Interviewer: The target is HupH hydrogenase expression protein C-terminal domain-containing protein, from Pseudomonadota.

Target sequence: MGCEVSASCGTEIETGNTLPILHEIQHALQRLIKEGETTTIDLRAIPLAPGEEQRLETLLGQGEVKAQVDALGETTIQECGVAGVWLITHFNSEEEILGKFIEVTSMPSILESQHEDIREGVEQLSRLLNQAQ

Starting nanobody, numbered sequentially: QVQLVESGGGLVQPGGSLRLSCAASGSISSFNAIGWYRQAPGEQRESVASMNSEGSTTYADSVKGRFTISRDNAKNTVALQMNSLKPEDTAVYYCHAAKLYASGPEQYWGQGTQVTVSS

This is the structural model for those sequences.
């Protein structure tokens, strides 16, 4: 950048990555509309100051759909205020964030039941029906 | 194919110490979480200690101050130092690692090592 004075430019130490991430999301949305292509951005793989991450989430906003999956701990899936953009946060059992992703898609992949699980579900329901007799 | 192998379990008297070690076949720095779970007979497997990719540690309340997790990236090992052991620490201890994706966690487990704390 143009500032040669060490840290005296008058701004916080920020990575500057919030705006590029928003542009990546914009491009991902265009690919989703035009080609049905889904995109995943691993926010942990991008250097972000704590204030930058919070600002990004504030700018994206919250939509009306929220889901939760229990795995290693809670995983939250929140639709952002921008349709087709989803924030996925993985926690451990102590509520520490282990991972955070943005997925640009009509339907987050974590919410889809896998074929193998559905097949097992058929057998499980058969067992329940036998017990109810 | 990630493989995790525990060692260091055994029989120890109350108040004693034991050090568990877990060797990984892949780079442990690539996991979002690595650590230790335990399971006593008839109980659910519970988290004991874990470390995230940045080195931050998390402990179950029942072991805080007594157990210490550490890792050695060069040797691809994670260790659990267990001090002031109590009979209620008796369990099979499992090494656990996870990689996280938007589609969910991918989990890896060791076969477990028995820790028995008794007179």

Designer: Every structure and binding outcome here comes from prediction, with nothing measured.

Interviewer: The first trial makes two replacements in the binder, A33K in CDR1 and G104D in CDR3. Ala33 has no steady target contact, and Gly104 grazes the target's His90 and Ile110. Which way would binding move?

Designer: Sharply downward, the prediction says, with no reliable pose. Both small residues become larger and charged, which may be hard to accommodate, but either could be responsible.

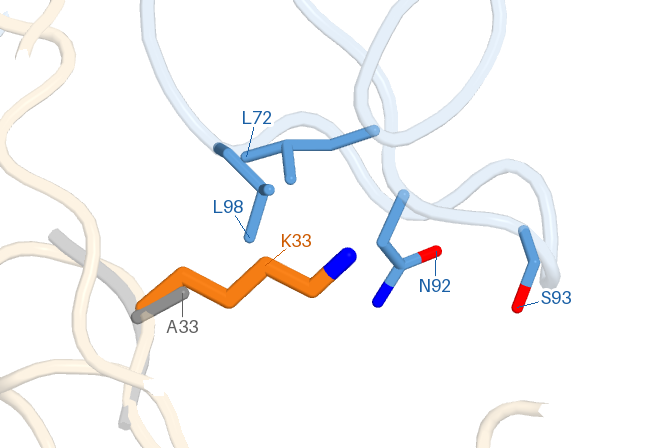
A33K laid onto the earlier pose, with the old side chain gray, the new one orange, and target Leu72, Asn92, Ser93 and Leu98 blue. Here and below, any dashes link polar atoms that lie close in one sampled model; some don't hold up in repeat predictions, and the text doesn't count them.

Interviewer: Binder Asn52, in CDR2, brushes target Glu96 and Leu98, while Gln107, in CDR3, rests on target Leu72. How does N52S with Q107E compare?

Designer: It falls far short in predicted affinity and finds no convincing placement. Serine may be too short to reach Asn52's neighbors, though the pair leaves the cause open.

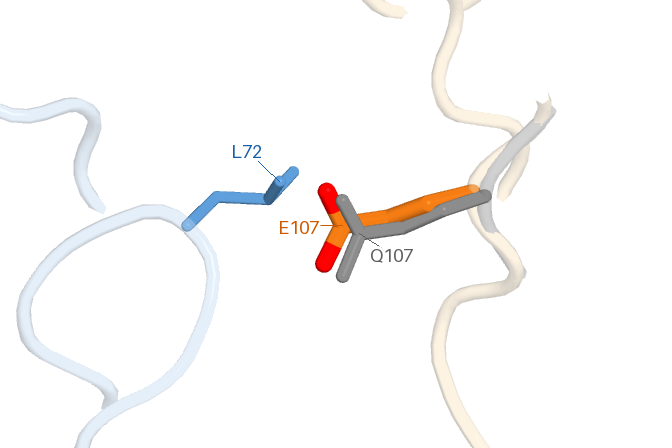
Q107E laid onto the earlier pose, beside target Leu72.

Interviewer: Binder Ala102, in CDR3, lies against the target's strand residues Phe101 and Glu103. Does A102S bind more tightly?

Designer: No, about as tightly in the model. Serine keeps both contacts and adds a hydrogen bond to target Thr40. That bond may only repay the cost of taking a hydroxyl out of water. Alanine stays.

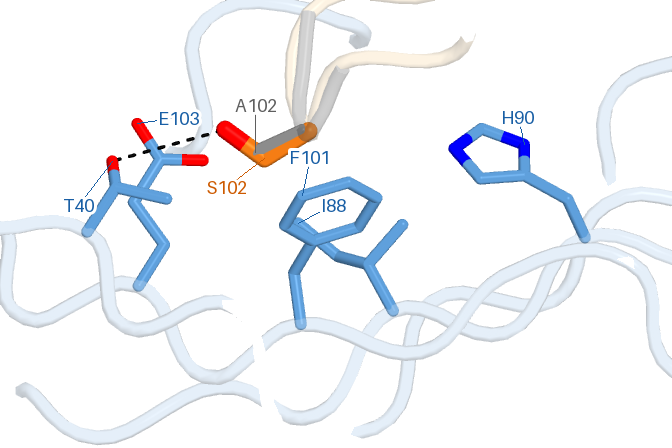
A102S among target Thr40, Ile88, His90, Phe101 and Glu103.

Interviewer: Binder Tyr101 hydrogen-bonds through its backbone to target His90. Does Y101L hold on more tightly?

Designer: Seemingly not; its predicted grip loosens and its pose is uncertain. Leucine has the same backbone, so that bond doesn't explain the loss. Perhaps the aromatic ring helps shape CDR3.

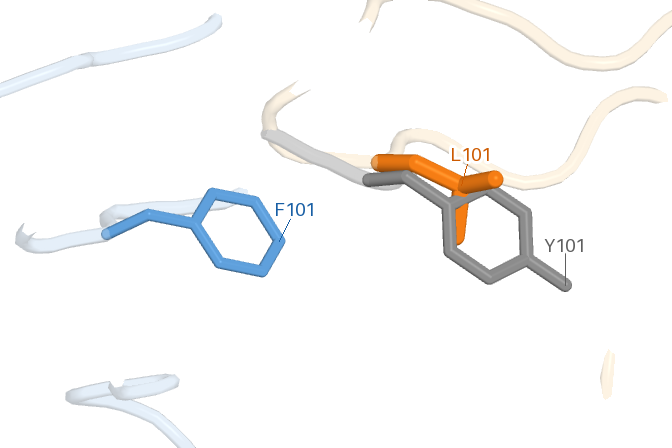
Y101L near target Phe101.

Interviewer: Binder Ser103, also in CDR3, just reaches Ser109 and Ile110 in a target helix. Where would S103T take binding?

Designer: Downward, by the prediction, with no dependable pose. Threonine keeps the hydroxyl but branches close to the backbone, which this part of the loop may tolerate poorly.

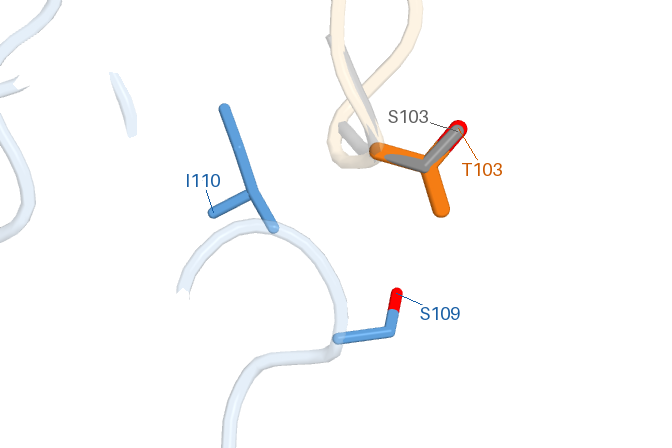
S103T beside target Ser109 and Ile110.

Interviewer: How does A33L compare with the starting design, where binder Ala33 makes no lasting contact?

Designer: It outperforms it in the prediction and becomes the best design so far. Leu33 settles against the target's Leu72 and Leu98. It probably bridges a gap alanine cannot, burying nonpolar surface on both sides.

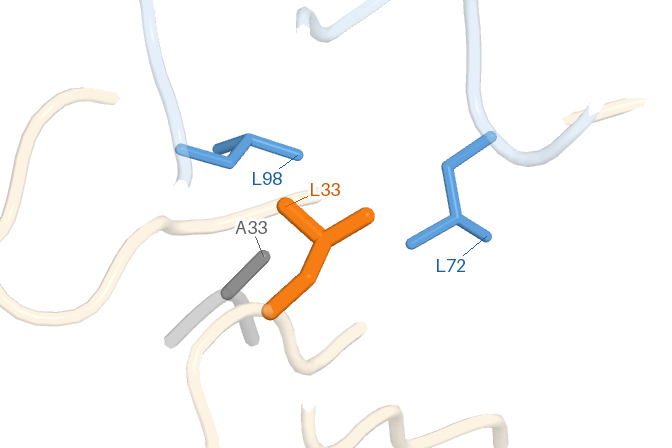
A33L with target Leu72 and Leu98.

Interviewer: Binder Thr58, in CDR2, leans on target Glu94, and Gly104 still skims target His90 and Ile110. Does T58L with G104R bind more tightly than the best design so far?

Designer: No, far less tightly in the model, which cannot place it with confidence. Leucine brings a nonpolar group to an acidic loop, and arginine adds bulk where there was no side chain. Both failed pairs containing a charged residue at 104 cast suspicion on that position, without isolating it.

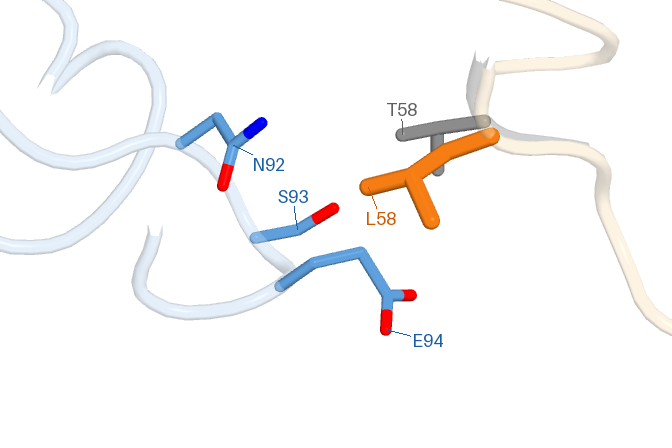
T58L laid onto the earlier pose, near target Asn92, Ser93 and Glu94.

Interviewer: Binder Asn32, in CDR1, lightly touches target Leu98, as Ser103 does target Ser109 and Ile110. Does N32P with S103D hold on more tightly?

Designer: Seemingly not; the computed grip weakens. Pro32 still only brushes Leu98, while Asp103 presses against Ser109. The contacts don't explain the decline, though proline could strain CDR1.

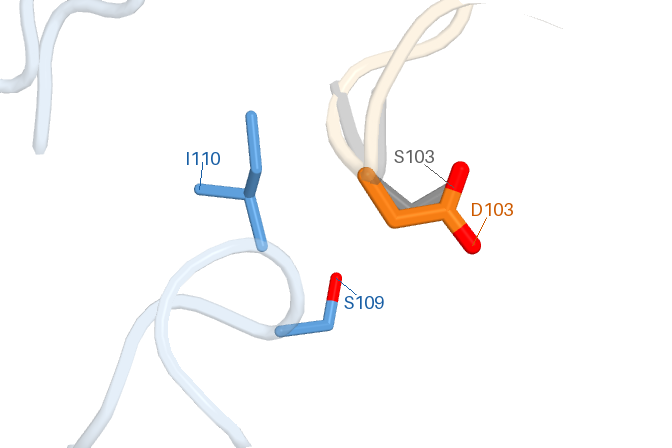
S103D beside target Ser109 and Ile110.

Interviewer: Binder Ala102 now rests on target Phe101. If the design acquires A102D, which way does binding go?

Designer: Steeply down in the prediction, and no trustworthy pose emerges. Aspartate would put a negative charge beside an aromatic ring and near target Glu103. Since serine is tolerated, charge or extra size is a likelier problem than polarity alone.

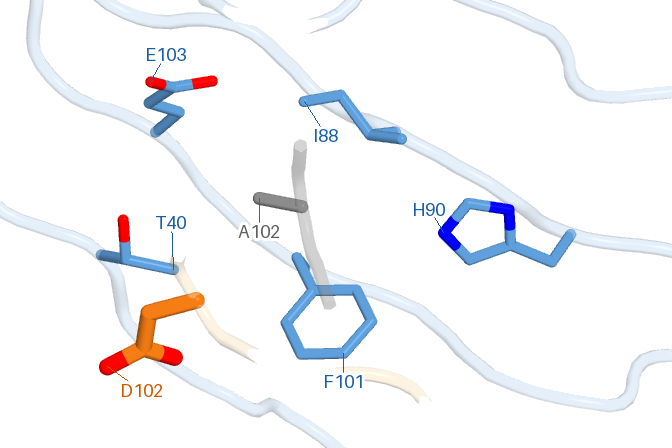
A102D laid onto the earlier pose, among target Thr40, Ile88, His90, Phe101 and Glu103.

Interviewer: Binder Thr58 sits against target Glu94, and Gln107 now only grazes target Leu72. How does T58N with Q107E compare?

Designer: Its predicted affinity is higher, so both replacements enter the best design so far. Asn58 keeps the Glu94 contact and adds a hydrogen bond to target Glu96, while Glu107 lies more fully against Leu72. An amide suits that acidic loop, but the credit can't be divided. Q107E also appears in the earlier failed pair, so it is evidently not harmful in every setting.

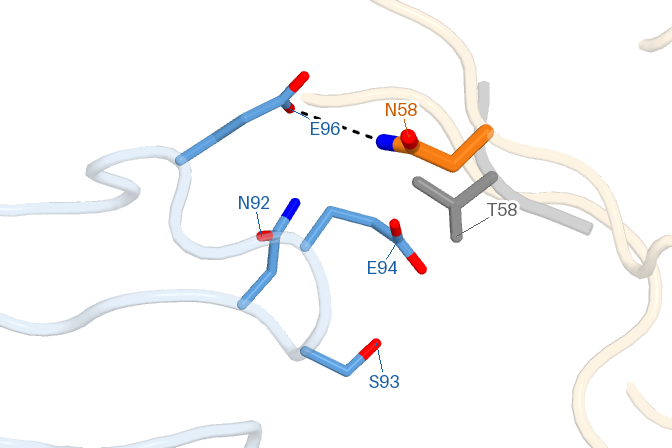
T58N with target Asn92, Ser93, Glu94 and Glu96.

Interviewer: Binder Leu33 is in contact with target Leu98, and Asn52 is at the fringe of target Glu96 and Leu98. Does L33I with N52H bind more tightly?

Designer: No, less tightly, as modelled. Both new residues touch Leu98, and His52 hydrogen-bonds to the backbone of target Ile97 and Leu98. However, binder Asn32 loses its hydrogen bond to Leu98's backbone, and binder Ala98 leaves target Leu72. The new bonds may come at the expense of the surrounding fit.

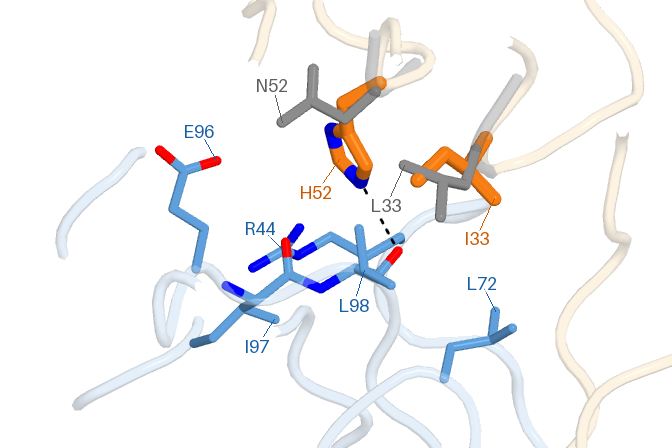
N52H and L33I with target Arg44, Leu72, Glu96, Ile97 and Leu98.

Interviewer: Binder Tyr101 has its backbone bond to target His90, and Ser103 its slight contact with target Ser109 and Ile110. Does Y101L with S103N hold on more tightly?

Designer: Seemingly not; the predicted grip loosens greatly. Those local contacts survive, but binder Ala98 and Glu107 lose target Leu72, and binder Leu100 loses target Phe101. This suggests a shift across CDR3, consistent with Y101L faring poorly alone.

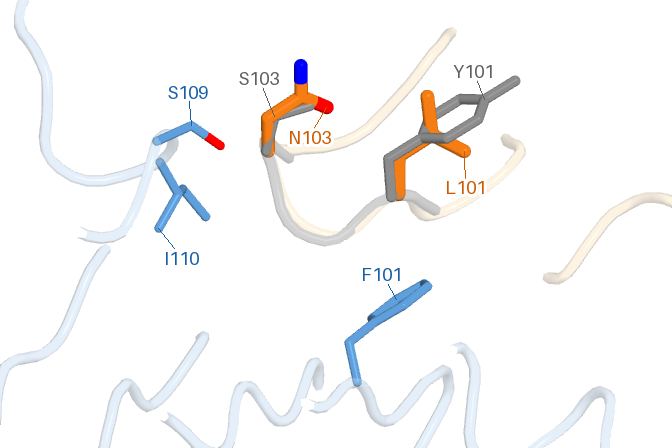
Y101L and S103N near target Phe101, Ser109 and Ile110.

Interviewer: Binder Asn32 hydrogen-bonds to the backbone of target Leu98, and Ala102 meets target Phe101. Which direction would N32F with A102M move binding?

Designer: Far downward, the model says, leaving no credible pose. Phenylalanine has no side-chain group for that hydrogen bond, and methionine may overfill a space suited to alanine or serine. Either could account for it.

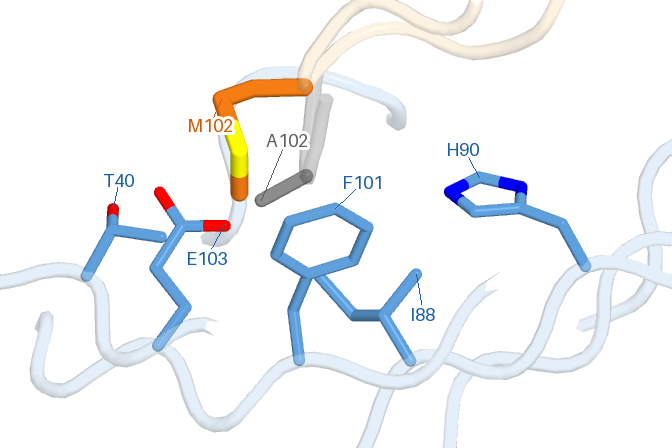
A102M among target Thr40, Ile88, His90, Phe101 and Glu103.

Interviewer: Binder Leu33 touches target Leu98, and Leu100, in CDR3, nestles among target Leu72, His90, Leu98 and Phe101. How does L33V with L100T compare?

Designer: It falls well short in predicted affinity, with no settled pose. Both side chains shorten, and threonine adds polarity. Together they probably leave this largely hydrophobic patch poorly covered.

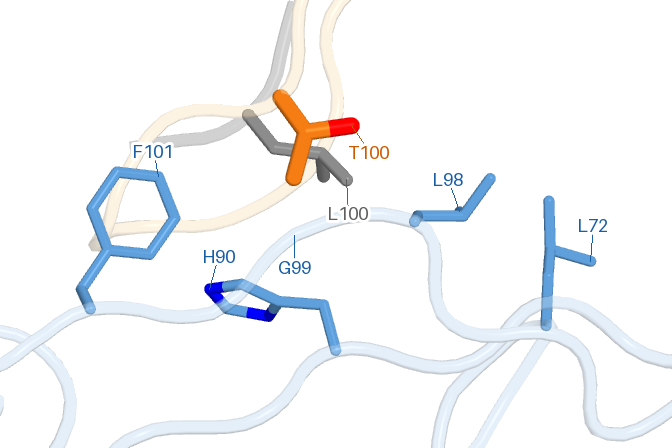
L100T with target Leu72, His90, Leu98, Gly99 and Phe101.

Interviewer: Binder Ser56, in CDR2, hydrogen-bonds to target Glu96, and Gly104 grazes target His90 and Ile110. Does S56K with G104S bind more tightly?

Designer: No, the predicted affinity is about equal, so neither is kept. Lys56 lies along Glu96 and forms a salt bridge with it, while Ser104 brushes Ile110. Binder Ala102 gains contact with target Glu103 and binder Pro105 with target His90, but Asn32 loses its bond to target Leu98. The gains and losses may cancel.

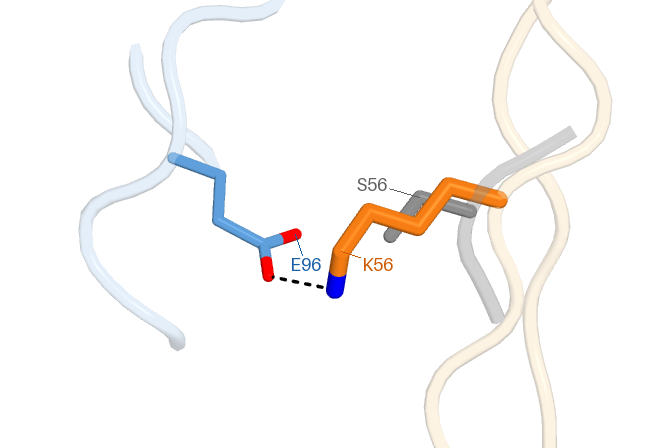
S56K beside target Glu96.

Interviewer: Binder Ile34, in CDR1, has no steady target contact, and Glu54, in CDR2, just reaches target Arg44. Does I34V with E54D hold on more tightly?

Designer: Seemingly yes, by the prediction, and it becomes the best design so far. Neither new residue makes a steady contact, but binder Asn52 now hydrogen-bonds to target Glu96 and rests on Leu98. The shorter side chains may let the loops settle differently, though which one matters is unclear.

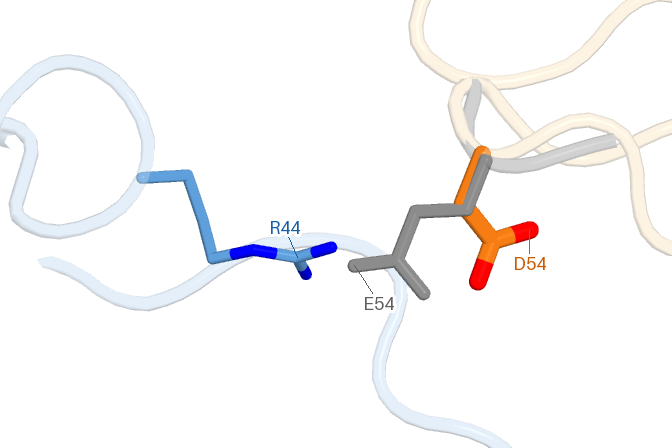
E54D near target Arg44.

Interviewer: Binder Lys99, in CDR3, makes no consistent contact with the target. Where would K99R move binding?

Designer: Probably nowhere; the prediction stays flat. Arginine keeps the charge and likewise stays clear of the target, so lysine remains.

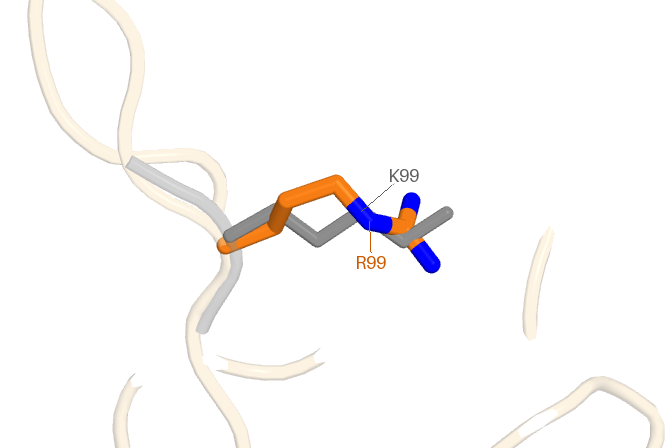
K99R, with no target residue close enough to be drawn.

Interviewer: Which design is best overall?

Designer: The one carrying A33L, I34V, E54D, T58N and Q107E. It is predicted to bind far better than the start, with moderate confidence in the interface.

Its sequence is: QVQLVESGGGLVQPGGSLRLSCAASGSISSFNLVGWYRQAPGEQRESVASMNSDGSTNYADSVKGRFTISRDNAKNTVALQMNSLKPEDTAVYYCHAAKLYASGPEEYWGQGTQVTVSS

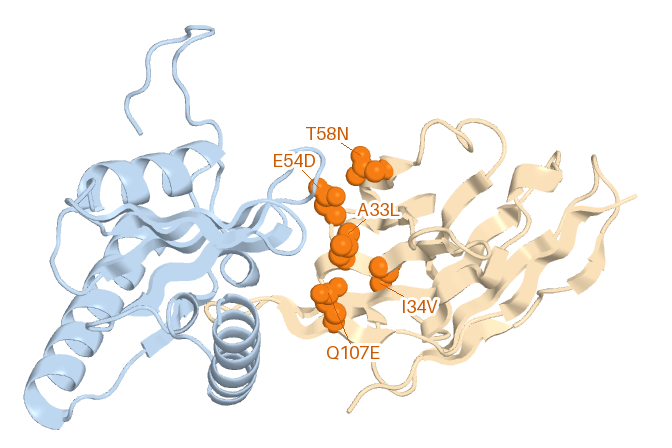
The final complex, with the target pale blue, the binder pale orange and side chains that differ from the start as orange spheres.

Interviewer: What does this target want from a binder?

Designer: The predictions favor nonpolar cover for the target's Leu72, Leu98 and Phe101. Binder Leu33 and Leu100 supply much of it, with Ala98, Pro105 and Glu107 also against Leu72. Leucine at 33 is the one gain traced to a single replacement.

Around that patch, they favor asparagines: binder Asn32 bonds to the backbone of target Leu98, Asn52 to target Asn92 and Glu96, and Asn58 to Glu96. In CDR3, they favor keeping Tyr101, whose backbone bonds to target His90, along with a small uncharged residue at 102 and serine at 103.

They argue against aspartate at 102 and, less certainly because the replacements come in pairs, against bulk at 102, charged residues at 104 and shortening the two leucines. An added hydrogen bond or salt bridge does not ensure a predicted gain, especially when neighboring contacts are lost.